# A question-and-answer lecture on a minibinder for a response regulator receiver modulated metal dependent phosphohydrolase

The target is a response regulator receiver modulated metal dependent phosphohydrolase from Candidatus Dojkabacteria, possibly a single domain of it.

Target sequence: MSKDSNAVLIIEDEKDLLEKHSEIIKSGGYYCINFASGQKGLEYLSKNKGVIDIVVLDLFMDGLDGLDVLRAIKANPSKYGELPVIILTTVASEAIIKEAFESGASSYLLKSQVEKGGLTEELAKYT

Starting binder sequence: SKSREFKAKLYILMILLEEFKKEPSDELKNRIEELIKEIREIKPYSSPLNVKQREFDELVRAWQ

A model of the two together, with the target as the first chain:
């Protein structure tokens, strides 16, 4: 993977949305690696340290399974790396937003903000 | 931590500001202004190069 472009890992269990958001990430000039499973995303991170610069993560994977993924990444920097994690989700609850940041989230975006360029704008904050 | 609390409230503020643009209400206005006060109280020290603090200042400026 080239050092000239940042690499984004996106985890989203809805396949059509995963593909749509992956294409938006690529159009912003990023390499994009995607998984429909939090477990496979974590496995990739542990086997490929230093490859990924930013993680984009949906919370609504099998309930709130995405918070477990976030906690795993942030509790284990020697295993996964020191990675900014952007939450990208449909959930706008203040309580859940607070919990995401308490667990180490770097940003929190609504999926409705993607079409307004919100995702690529947010990615730029971490490059 | 205070950094995580700041970030959480900053992103809640951004979401509430977008909601206000779509459907203004006195209740939402009051929550936004309360949240701005809460954020100001979190940071006893700030760096002028802190990107998150600059983002907050810009949101407040646009709100006023």
């Amino acid at each position: 993977m080239s050092k000239d472009s940042n690499a984004v890992l996106i985890i989203e269990d809805e396949k059509d949305l995963l593909e749509k958001h992956s294409e938006i990430i690529k159009s912003g000039g990023y390499y994009c690696i995607n998984f429909a499973s939090g477990q496979k995303g974590l496995e990739y991170l542990s086997k490929n340290k230093g490859v990924i610069d930013i993680v984009v993560l949906d919370l609504f994977m099998d309930g709130l399974d995405g918070l477990d993924v976030l906690r795993a990444i942030k509790a284990n920097p020697s295993k996964y790396g020191e990675l900014p994690v952007i939450i990208l989700t449909t959930v706008a609850s203040e309580a859940i937003i607070k919990e995401a940041f308490e667990s180490g989230a770097s940003s929190y975006l609504l999926k409705s903000q993607v079409e307004k360029g919100g995702l690529t704008e947010e990615l730029a904050k971490y490059t | 931590s205070k950094s995580r609390e700041f970030k959480a409230k900053l992103y809640i503020l951004m979401i509430l500001l977008e909601e206000f643009k779509k459907e203004p209400s006195d209740e939402l206005k009051n929550r936004i202004e309360e949240l701005i006060k809460e954020i100001r109280e979190i940071k006893p020290y700030s760096s002028p190069l802190n990107v998150k603090q600059r983002e907050f200042d810009e949101l407040v400026r646009a709100w006023q």

The structures are computer models and the binding effects are predictions scored from those modelled interfaces; nothing here is measured.

## p.Tyr11Ile + p.Lys52Tyr

Q: The starting design is the first baseline. What happens when helix 1 of the binder trades Tyr11 for isoleucine while helix 3 trades Lys52 for tyrosine?

A: The pair ranks far worse, and the baseline stays. Before the step, the binder's Tyr11 packs against the target's Phe101, Ser107, Tyr108 and Glu122 and hydrogen-bonds to Ser107 and Glu122, while Lys52 only grazes Ser106 and Tyr126. Afterwards the model finds no placement it trusts. Isoleucine cannot make tyrosine's hydrogen bonds, which may matter, but this step cannot divide the blame.

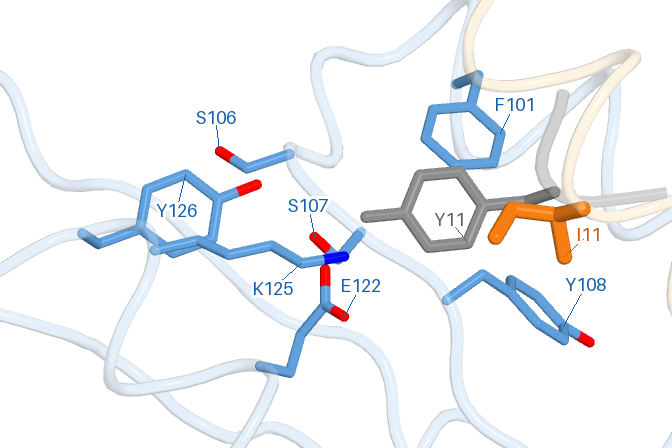
Close-up of p.Tyr11Ile, with the old side chain in gray, the new one in orange and target residues, including Phe101, Ser107 and Glu122, in blue. Throughout, dashed lines are the polar contacts of just the one model drawn; some don't hold up in repeat predictions, and the text doesn't count them.

## p.Arg31Gly

Q: Arg31 sits on the binder's helix 2. What follows if its side chain is removed by a change to glycine?

A: The mutation is predicted to be strongly deleterious, so the baseline is unchanged. Arg31 forms a salt bridge with the target's Glu94. Glycine has no side chain to replace it, and confidence in the modelled pose is lost. The likely reason is the missing positive charge opposite Glu94.

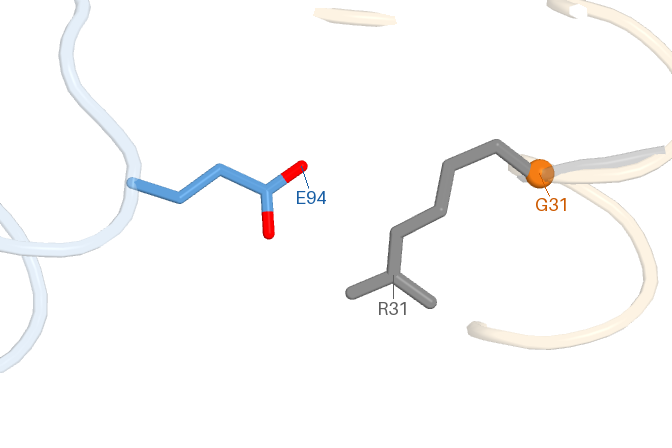
Close-up of p.Arg31Gly beside the target's Glu94, with the variant laid onto the earlier design's pose.

## p.Lys22Glu + p.Ile39Ala

Q: Now one mutation reverses a charge near the end of helix 1, and another shrinks a side chain on helix 2. How does the pair fare?

A: It ranks better, and both mutations are carried into the new baseline. Neither original residue holds a steady contact with the target. The new Glu22 comes just within reach of the target's Lys116, an opposite charge that might help a little, while Ala39 still touches nothing steadily. The contacts do not settle which mutation matters.

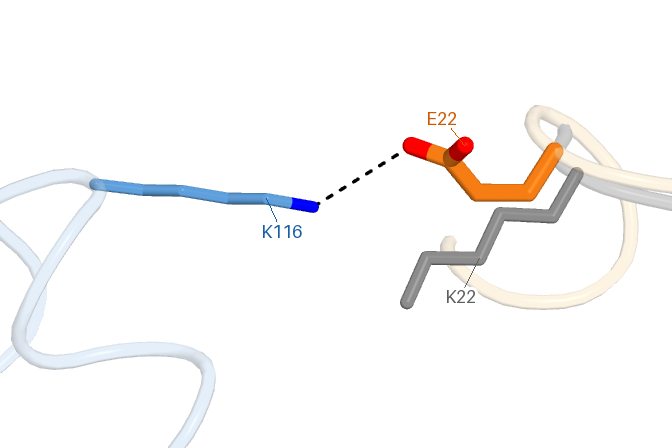
Close-up of p.Lys22Glu and the target's Lys116.

## p.Ile12Leu + p.Arg31Met

Q: Ile12 on helix 1 becomes leucine, a side chain of the same size, and Arg31 on helix 2 becomes methionine. Does the interface tolerate both?

A: The modelled interaction gets far weaker, and the baseline stands. Ile12 had packed on the target's Glu94 and Ile97, and Arg31 had paired with Glu94; neither contact survives in a pose the model trusts. Methionine carries no charge, so losing the salt bridge is a plausible cause, in line with the glycine result. What leucine contributes remains unresolved.

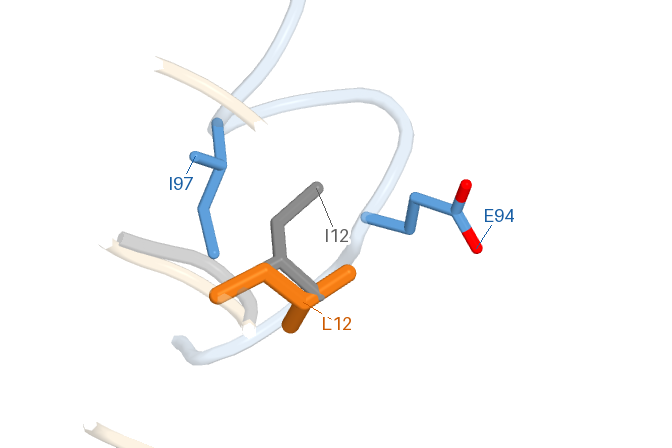
Close-up of p.Ile12Leu, with the target's Glu94 and Ile97.

## p.Glu58Asp

Q: What does shortening an acidic side chain do at position 58, on the binder's helix 3?

A: Very little: the mutation is predicted to be neutral, and the baseline keeps Glu58. Neither the glutamate nor the aspartate has a steady target contact. With the charge preserved and no partner to lose, an unchanged ranking is unsurprising.

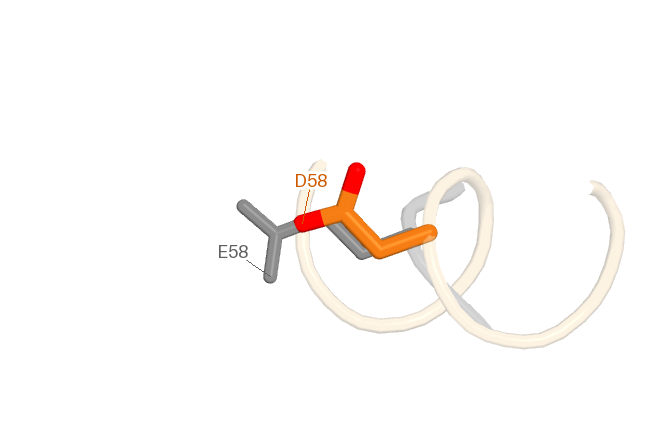
Close-up of p.Glu58Asp, where no target residue is close enough to be drawn.

## p.Arg4Tyr

Q: Near the start of helix 1, Arg4 is replaced by tyrosine. Can an aromatic ring stand in for a long, charged side chain?

A: By this prediction it can, with no real gain or loss, and Arg4 stays in the baseline. Arginine packs on the target's Phe101 and Glu102 and hydrogen-bonds to the backbone of Glu102. Tyrosine keeps the packing but not that hydrogen bond. Perhaps its aromatic surface against Phe101 offsets the loss.

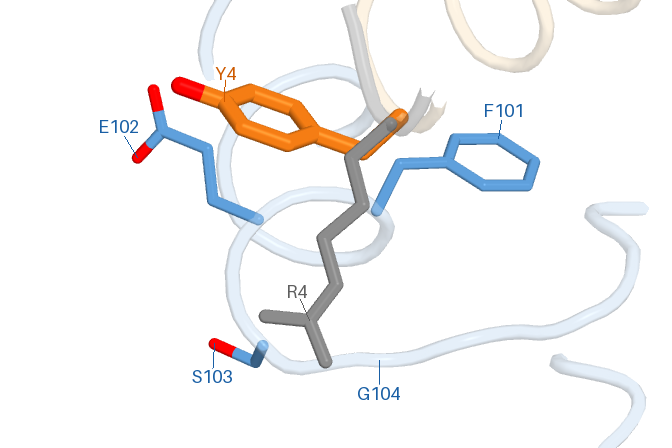
Close-up of p.Arg4Tyr, with the target's Phe101, Glu102, Ser103 and Gly104.

## p.Lys52Leu

Q: Helix 3 offers Lys52 again, this time alone. What if it becomes the greasy leucine?

A: The change is computed to be highly unfavorable, and lysine is retained. In the baseline, Lys52 hydrogen-bonds to the target's Tyr126, although it also lies near the like-charged Lys125. Leucine relieves that repulsion but cannot hydrogen-bond through its side chain, and the model no longer gives a confident pose. The lost polar contact probably outweighs the relief.

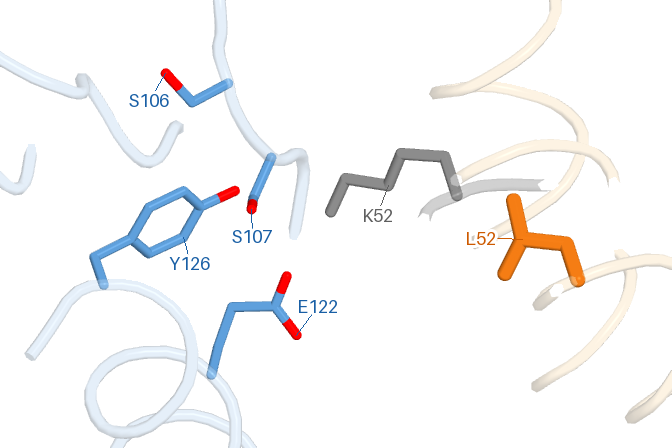
Close-up of p.Lys52Leu near the target's Ser106, Ser107, Glu122 and Tyr126, with the variant laid onto the earlier design's pose.

## p.Ile12Glu

Q: Ile12 on helix 1 is tested by itself. How does an acidic side chain do in its place?

A: It ranks far worse, leaving the baseline as it was. Isoleucine packs on the target's Glu94 and Ile97; with glutamate, no reliable pose remains. A negative charge is a poor substitute for a nonpolar side chain beside Ile97, and Glu94 is negative too.

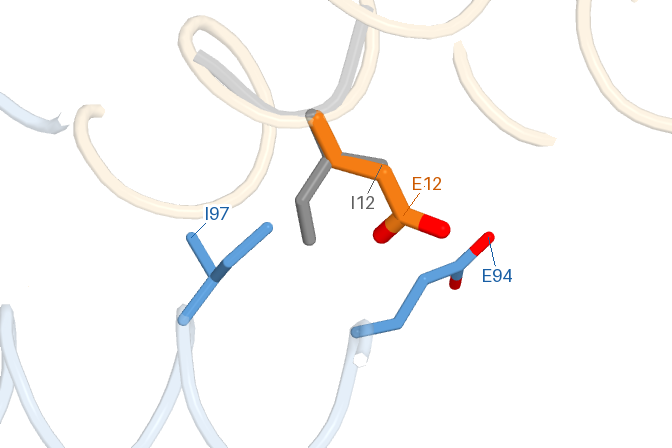
Close-up of p.Ile12Glu by the target's Glu94 and Ile97, with the variant laid onto the earlier design's pose.

## p.Tyr11Phe

Q: Phenylalanine keeps the ring of Tyr11 and drops only the hydroxyl. Is the ring enough?

A: Not in this model: the mutation is predicted to weaken binding greatly, and Tyr11 stays. The baseline tyrosine both packs on the target's Phe101, Ser107, Tyr108 and Glu122 and hydrogen-bonds to Ser107 and Glu122. Phenylalanine cannot supply those side-chain hydrogen bonds, and the confident pose disappears. The hydroxyl therefore appears important, not just the aromatic bulk.

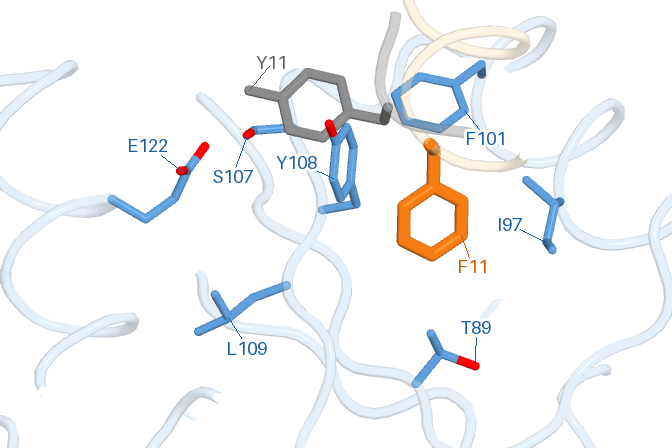
Close-up of p.Tyr11Phe, with target residues including Phe101, Ser107, Tyr108 and Glu122.

## p.Glu22Ile

Q: The baseline now carries Glu22 on helix 1. What if that acidic residue becomes isoleucine?

A: The ranking hardly moves, and Glu22 remains. Its slight contact with the target's Lys116 vanishes, and isoleucine finds no steady partner. Elsewhere, the binder's Lys52 no longer sits close to the like-charged Lys125. A contact that faint may simply have had little to give.

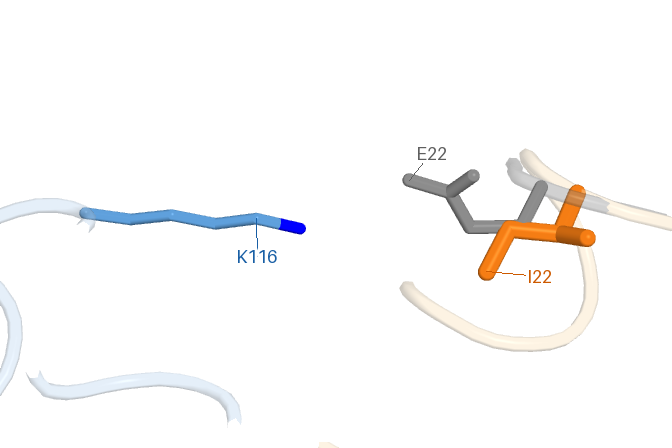
Close-up of p.Glu22Ile and the target's Lys116.

## p.Leu16Tyr

Q: Leu16, also on helix 1, is exchanged for tyrosine. What does a larger side chain with a hydroxyl do here?

A: It is predicted to be beneficial, and Tyr16 joins the baseline. Leucine only brushes the target's Glu94, whereas tyrosine packs on it and hydrogen-bonds to it. A polar group that can engage the acidic residue is the likely advantage.

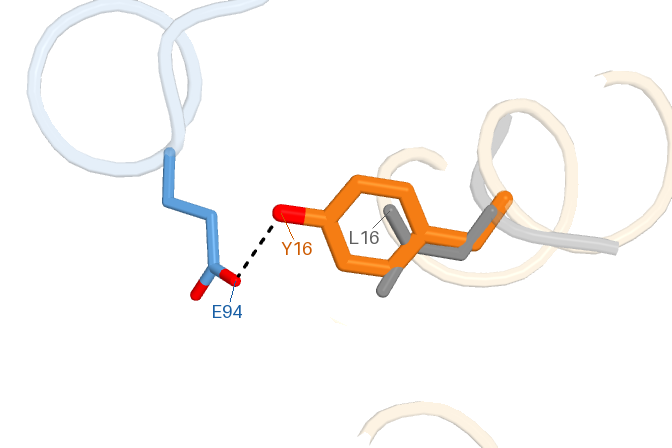
Close-up of p.Leu16Tyr reaching the target's Glu94.

## p.Lys7Leu

Q: Next comes Lys7 on helix 1. How does a nonpolar leucine compare with the charged original?

A: The modelled interaction gets stronger, so Leu7 enters the baseline. Both side chains pack on the target's Phe101, but leucine is the more natural companion for a nonpolar ring, which may explain the gain. At the same time, the binder's Lys52 gains a hydrogen bond to the backbone of Ser106 and no longer lies close to Lys125.

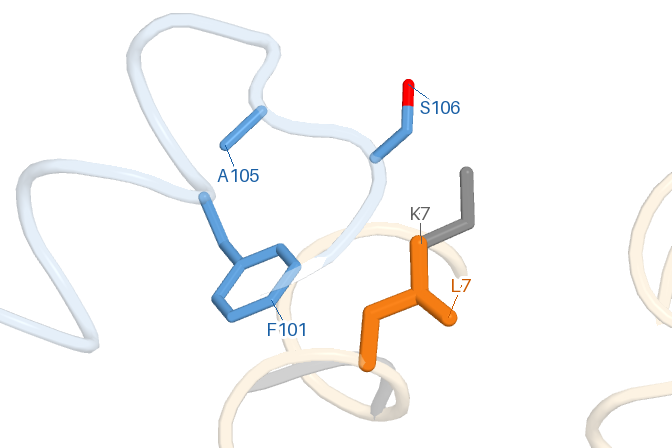
Close-up of p.Lys7Leu, with the target's Phe101, Ala105 and Ser106.

## p.Leu7Val + p.Ile12Glu

Q: The new Leu7 is trimmed to valine, and Ile12 is again made glutamate. Where does this pair rank?

A: Far worse, and neither mutation is kept. Leu7 had packed on the target's Phe101, and Ile12 on Glu94, Ile97 and Lys98; the variant has no pose the model trusts. Glutamate at position 12 also fails alone in an earlier baseline, so it may be enough to explain the result. Valine's own effect is unknown.

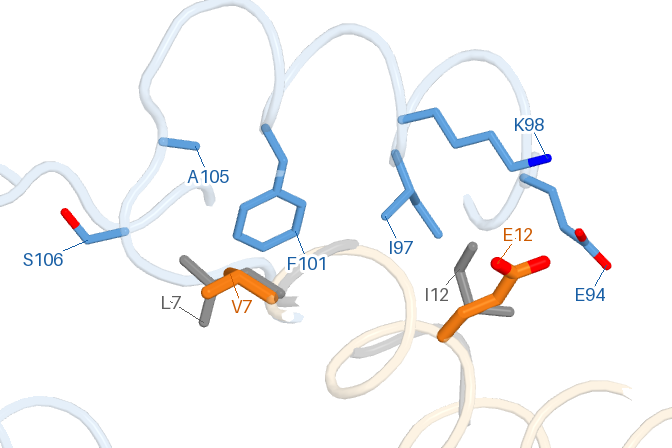
Close-up of p.Leu7Val + p.Ile12Glu among target residues including Glu94, Ile97 and Phe101, with the variant laid onto the earlier design's pose.

## p.Tyr16Asp + p.Glu23Ala

Q: Helix 1 swaps Tyr16 for aspartate, and the neighboring loop swaps Glu23 for alanine. What is the combined effect?

A: The pair is computed to be severely unfavorable, and the baseline holds. Tyr16's packing and hydrogen bond with the target's Glu94 give way to aspartate, a like charge close by. Position 23 has no steady contact before or after. Repulsion at Glu94 is the likelier culprit, though the mutations were not separated. A new hydrogen bond from the binder's Lys52 to Ser107 does not rescue the ranking.

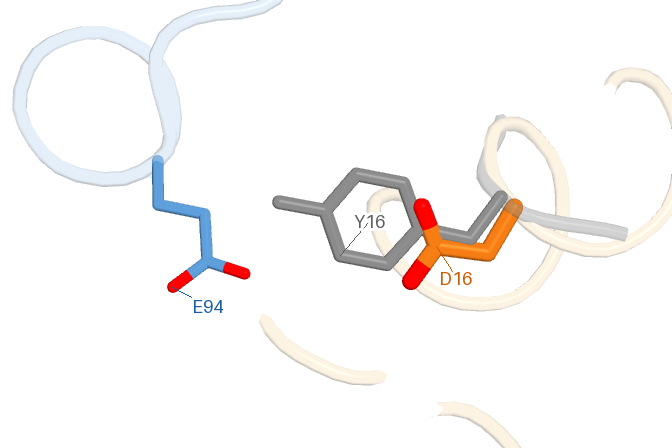
Close-up of p.Tyr16Asp facing the target's Glu94.

## p.Leu7Glu + p.Arg31Glu

Q: What if both Leu7 on helix 1 and Arg31 on helix 2 become glutamate?

A: This step is predicted to be strongly deleterious, and both originals stay. Leu7 loses its packing on the target's Phe101, and Arg31 its salt bridge with Glu94, with no confident pose left. Arg31 also lies near the like-charged Lys98, but reversing its charge would set it against Glu94. That is a reasonable explanation, while the share owed to position 7 is unclear.

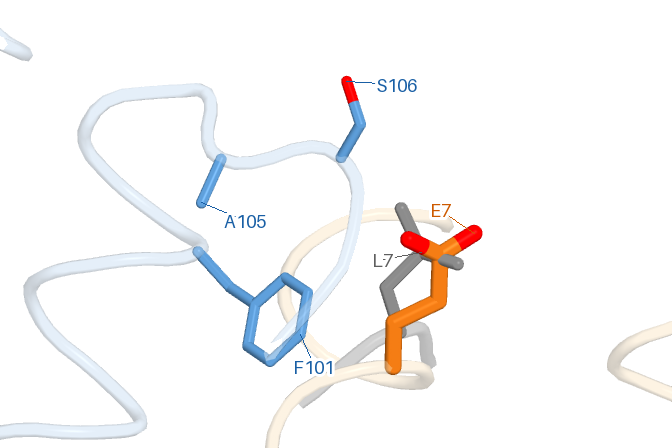
Close-up of p.Leu7Glu, with the target's Phe101, Ala105 and Ser106.

## p.Ile12Arg

Q: Glutamate has been tried at position 12 of helix 1. Does the opposite charge, on arginine, fare differently?

A: No; it too ranks far worse, and Ile12 survives. The isoleucine packs on the target's Glu94, Ile97 and Lys98, and the arginine variant yields no dependable pose. Since either charge fails, the position seems to need a nonpolar side chain more than a partner for Glu94.

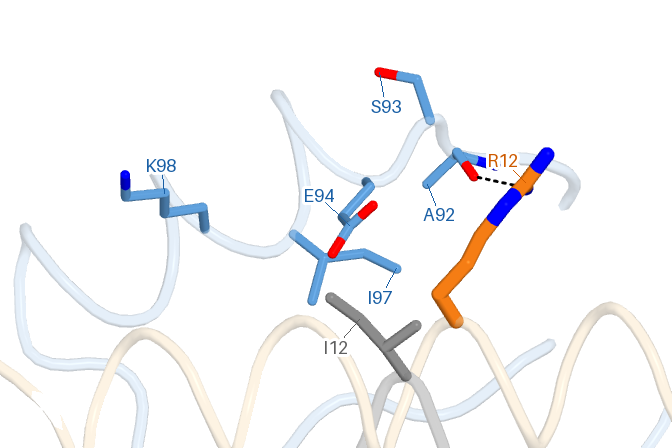
Close-up of p.Ile12Arg, with the target's Ala92, Ser93, Glu94, Ile97 and Lys98.

## p.Ile15Leu

Q: Ile15 on helix 1 becomes leucine, equal in size and equally nonpolar. Does the difference in shape register?

A: It does: the variant ranks worse, though not drastically, and Ile15 is kept. Isoleucine packs on the target's Leu110, while leucine packs on Ala92 instead. The binder's Glu18 also loses its salt bridge with Lys116, and Lys52 gains a hydrogen bond to Ser107. The lost salt bridge and altered packing may together account for the decline.

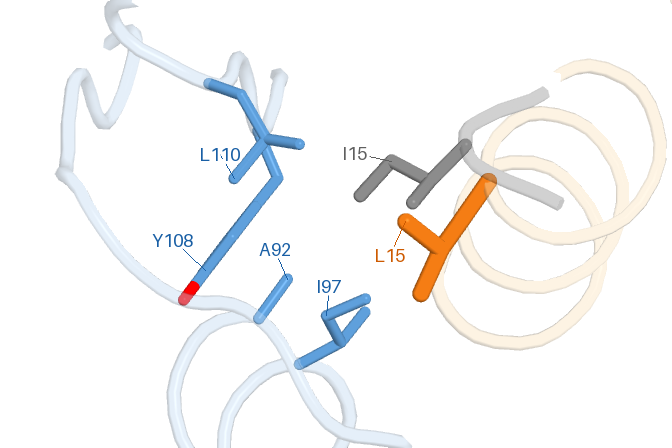
Close-up of p.Ile15Leu, with the target's Ala92, Ile97, Tyr108 and Leu110.

## The resulting design

The last baseline is the overall best, carrying p.Lys7Leu, p.Leu16Tyr, p.Lys22Glu and p.Ile39Ala. It ranks far better than the starting design, and its modelled interface is confident.

Final binder sequence: SKSREFLAKLYILMIYLEEFKEEPSDELKNRIEELIKEAREIKPYSSPLNVKQREFDELVRAWQ

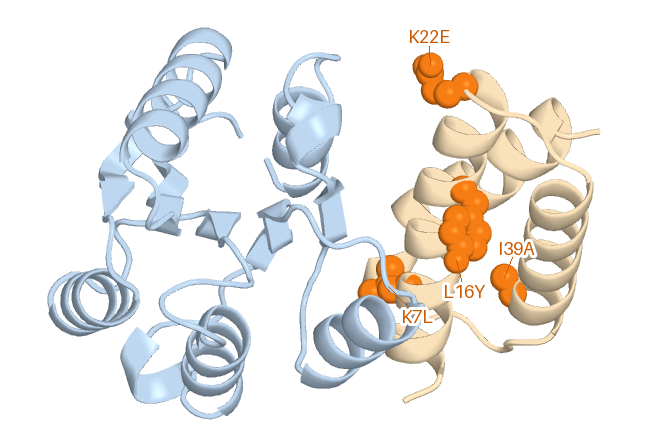
The whole final complex, with the target in pale blue, the binder in pale orange and the side chains that differ from the start as orange spheres.

## What this target wants from a binder

The predictions favor a first helix that carries most of the interface. Position 11 wants tyrosine, whose ring and hydroxyl both seem to count against Phe101, Ser107 and Glu122. Position 12 wants a nonpolar side chain, isoleucine as far as tested; avoid either charge, and treat leucine as unresolved. Position 15 favors isoleucine over leucine, and position 7 favors leucine over lysine beside Phe101. Position 4 accepts arginine or tyrosine.

Glu94 calls for positive or hydrogen-bonding partners: arginine at position 31 and tyrosine at 16. Acidic residues facing it are best avoided, although aspartate at 16 and glutamate at 31 were tested only in pairs. On helix 3, lysine at 52 is favored for its polar contacts, and leucine is not a substitute. Glu18 and Glu55 form modelled salt bridges with Lys116 and Lys125, which makes them sensible to keep, though neither was mutated.

Positions without steady contacts, such as 58, offer little to gain. Position 22 tolerates glutamate or isoleucine, and the separate contributions of p.Lys22Glu and p.Ile39Ala remain unknown.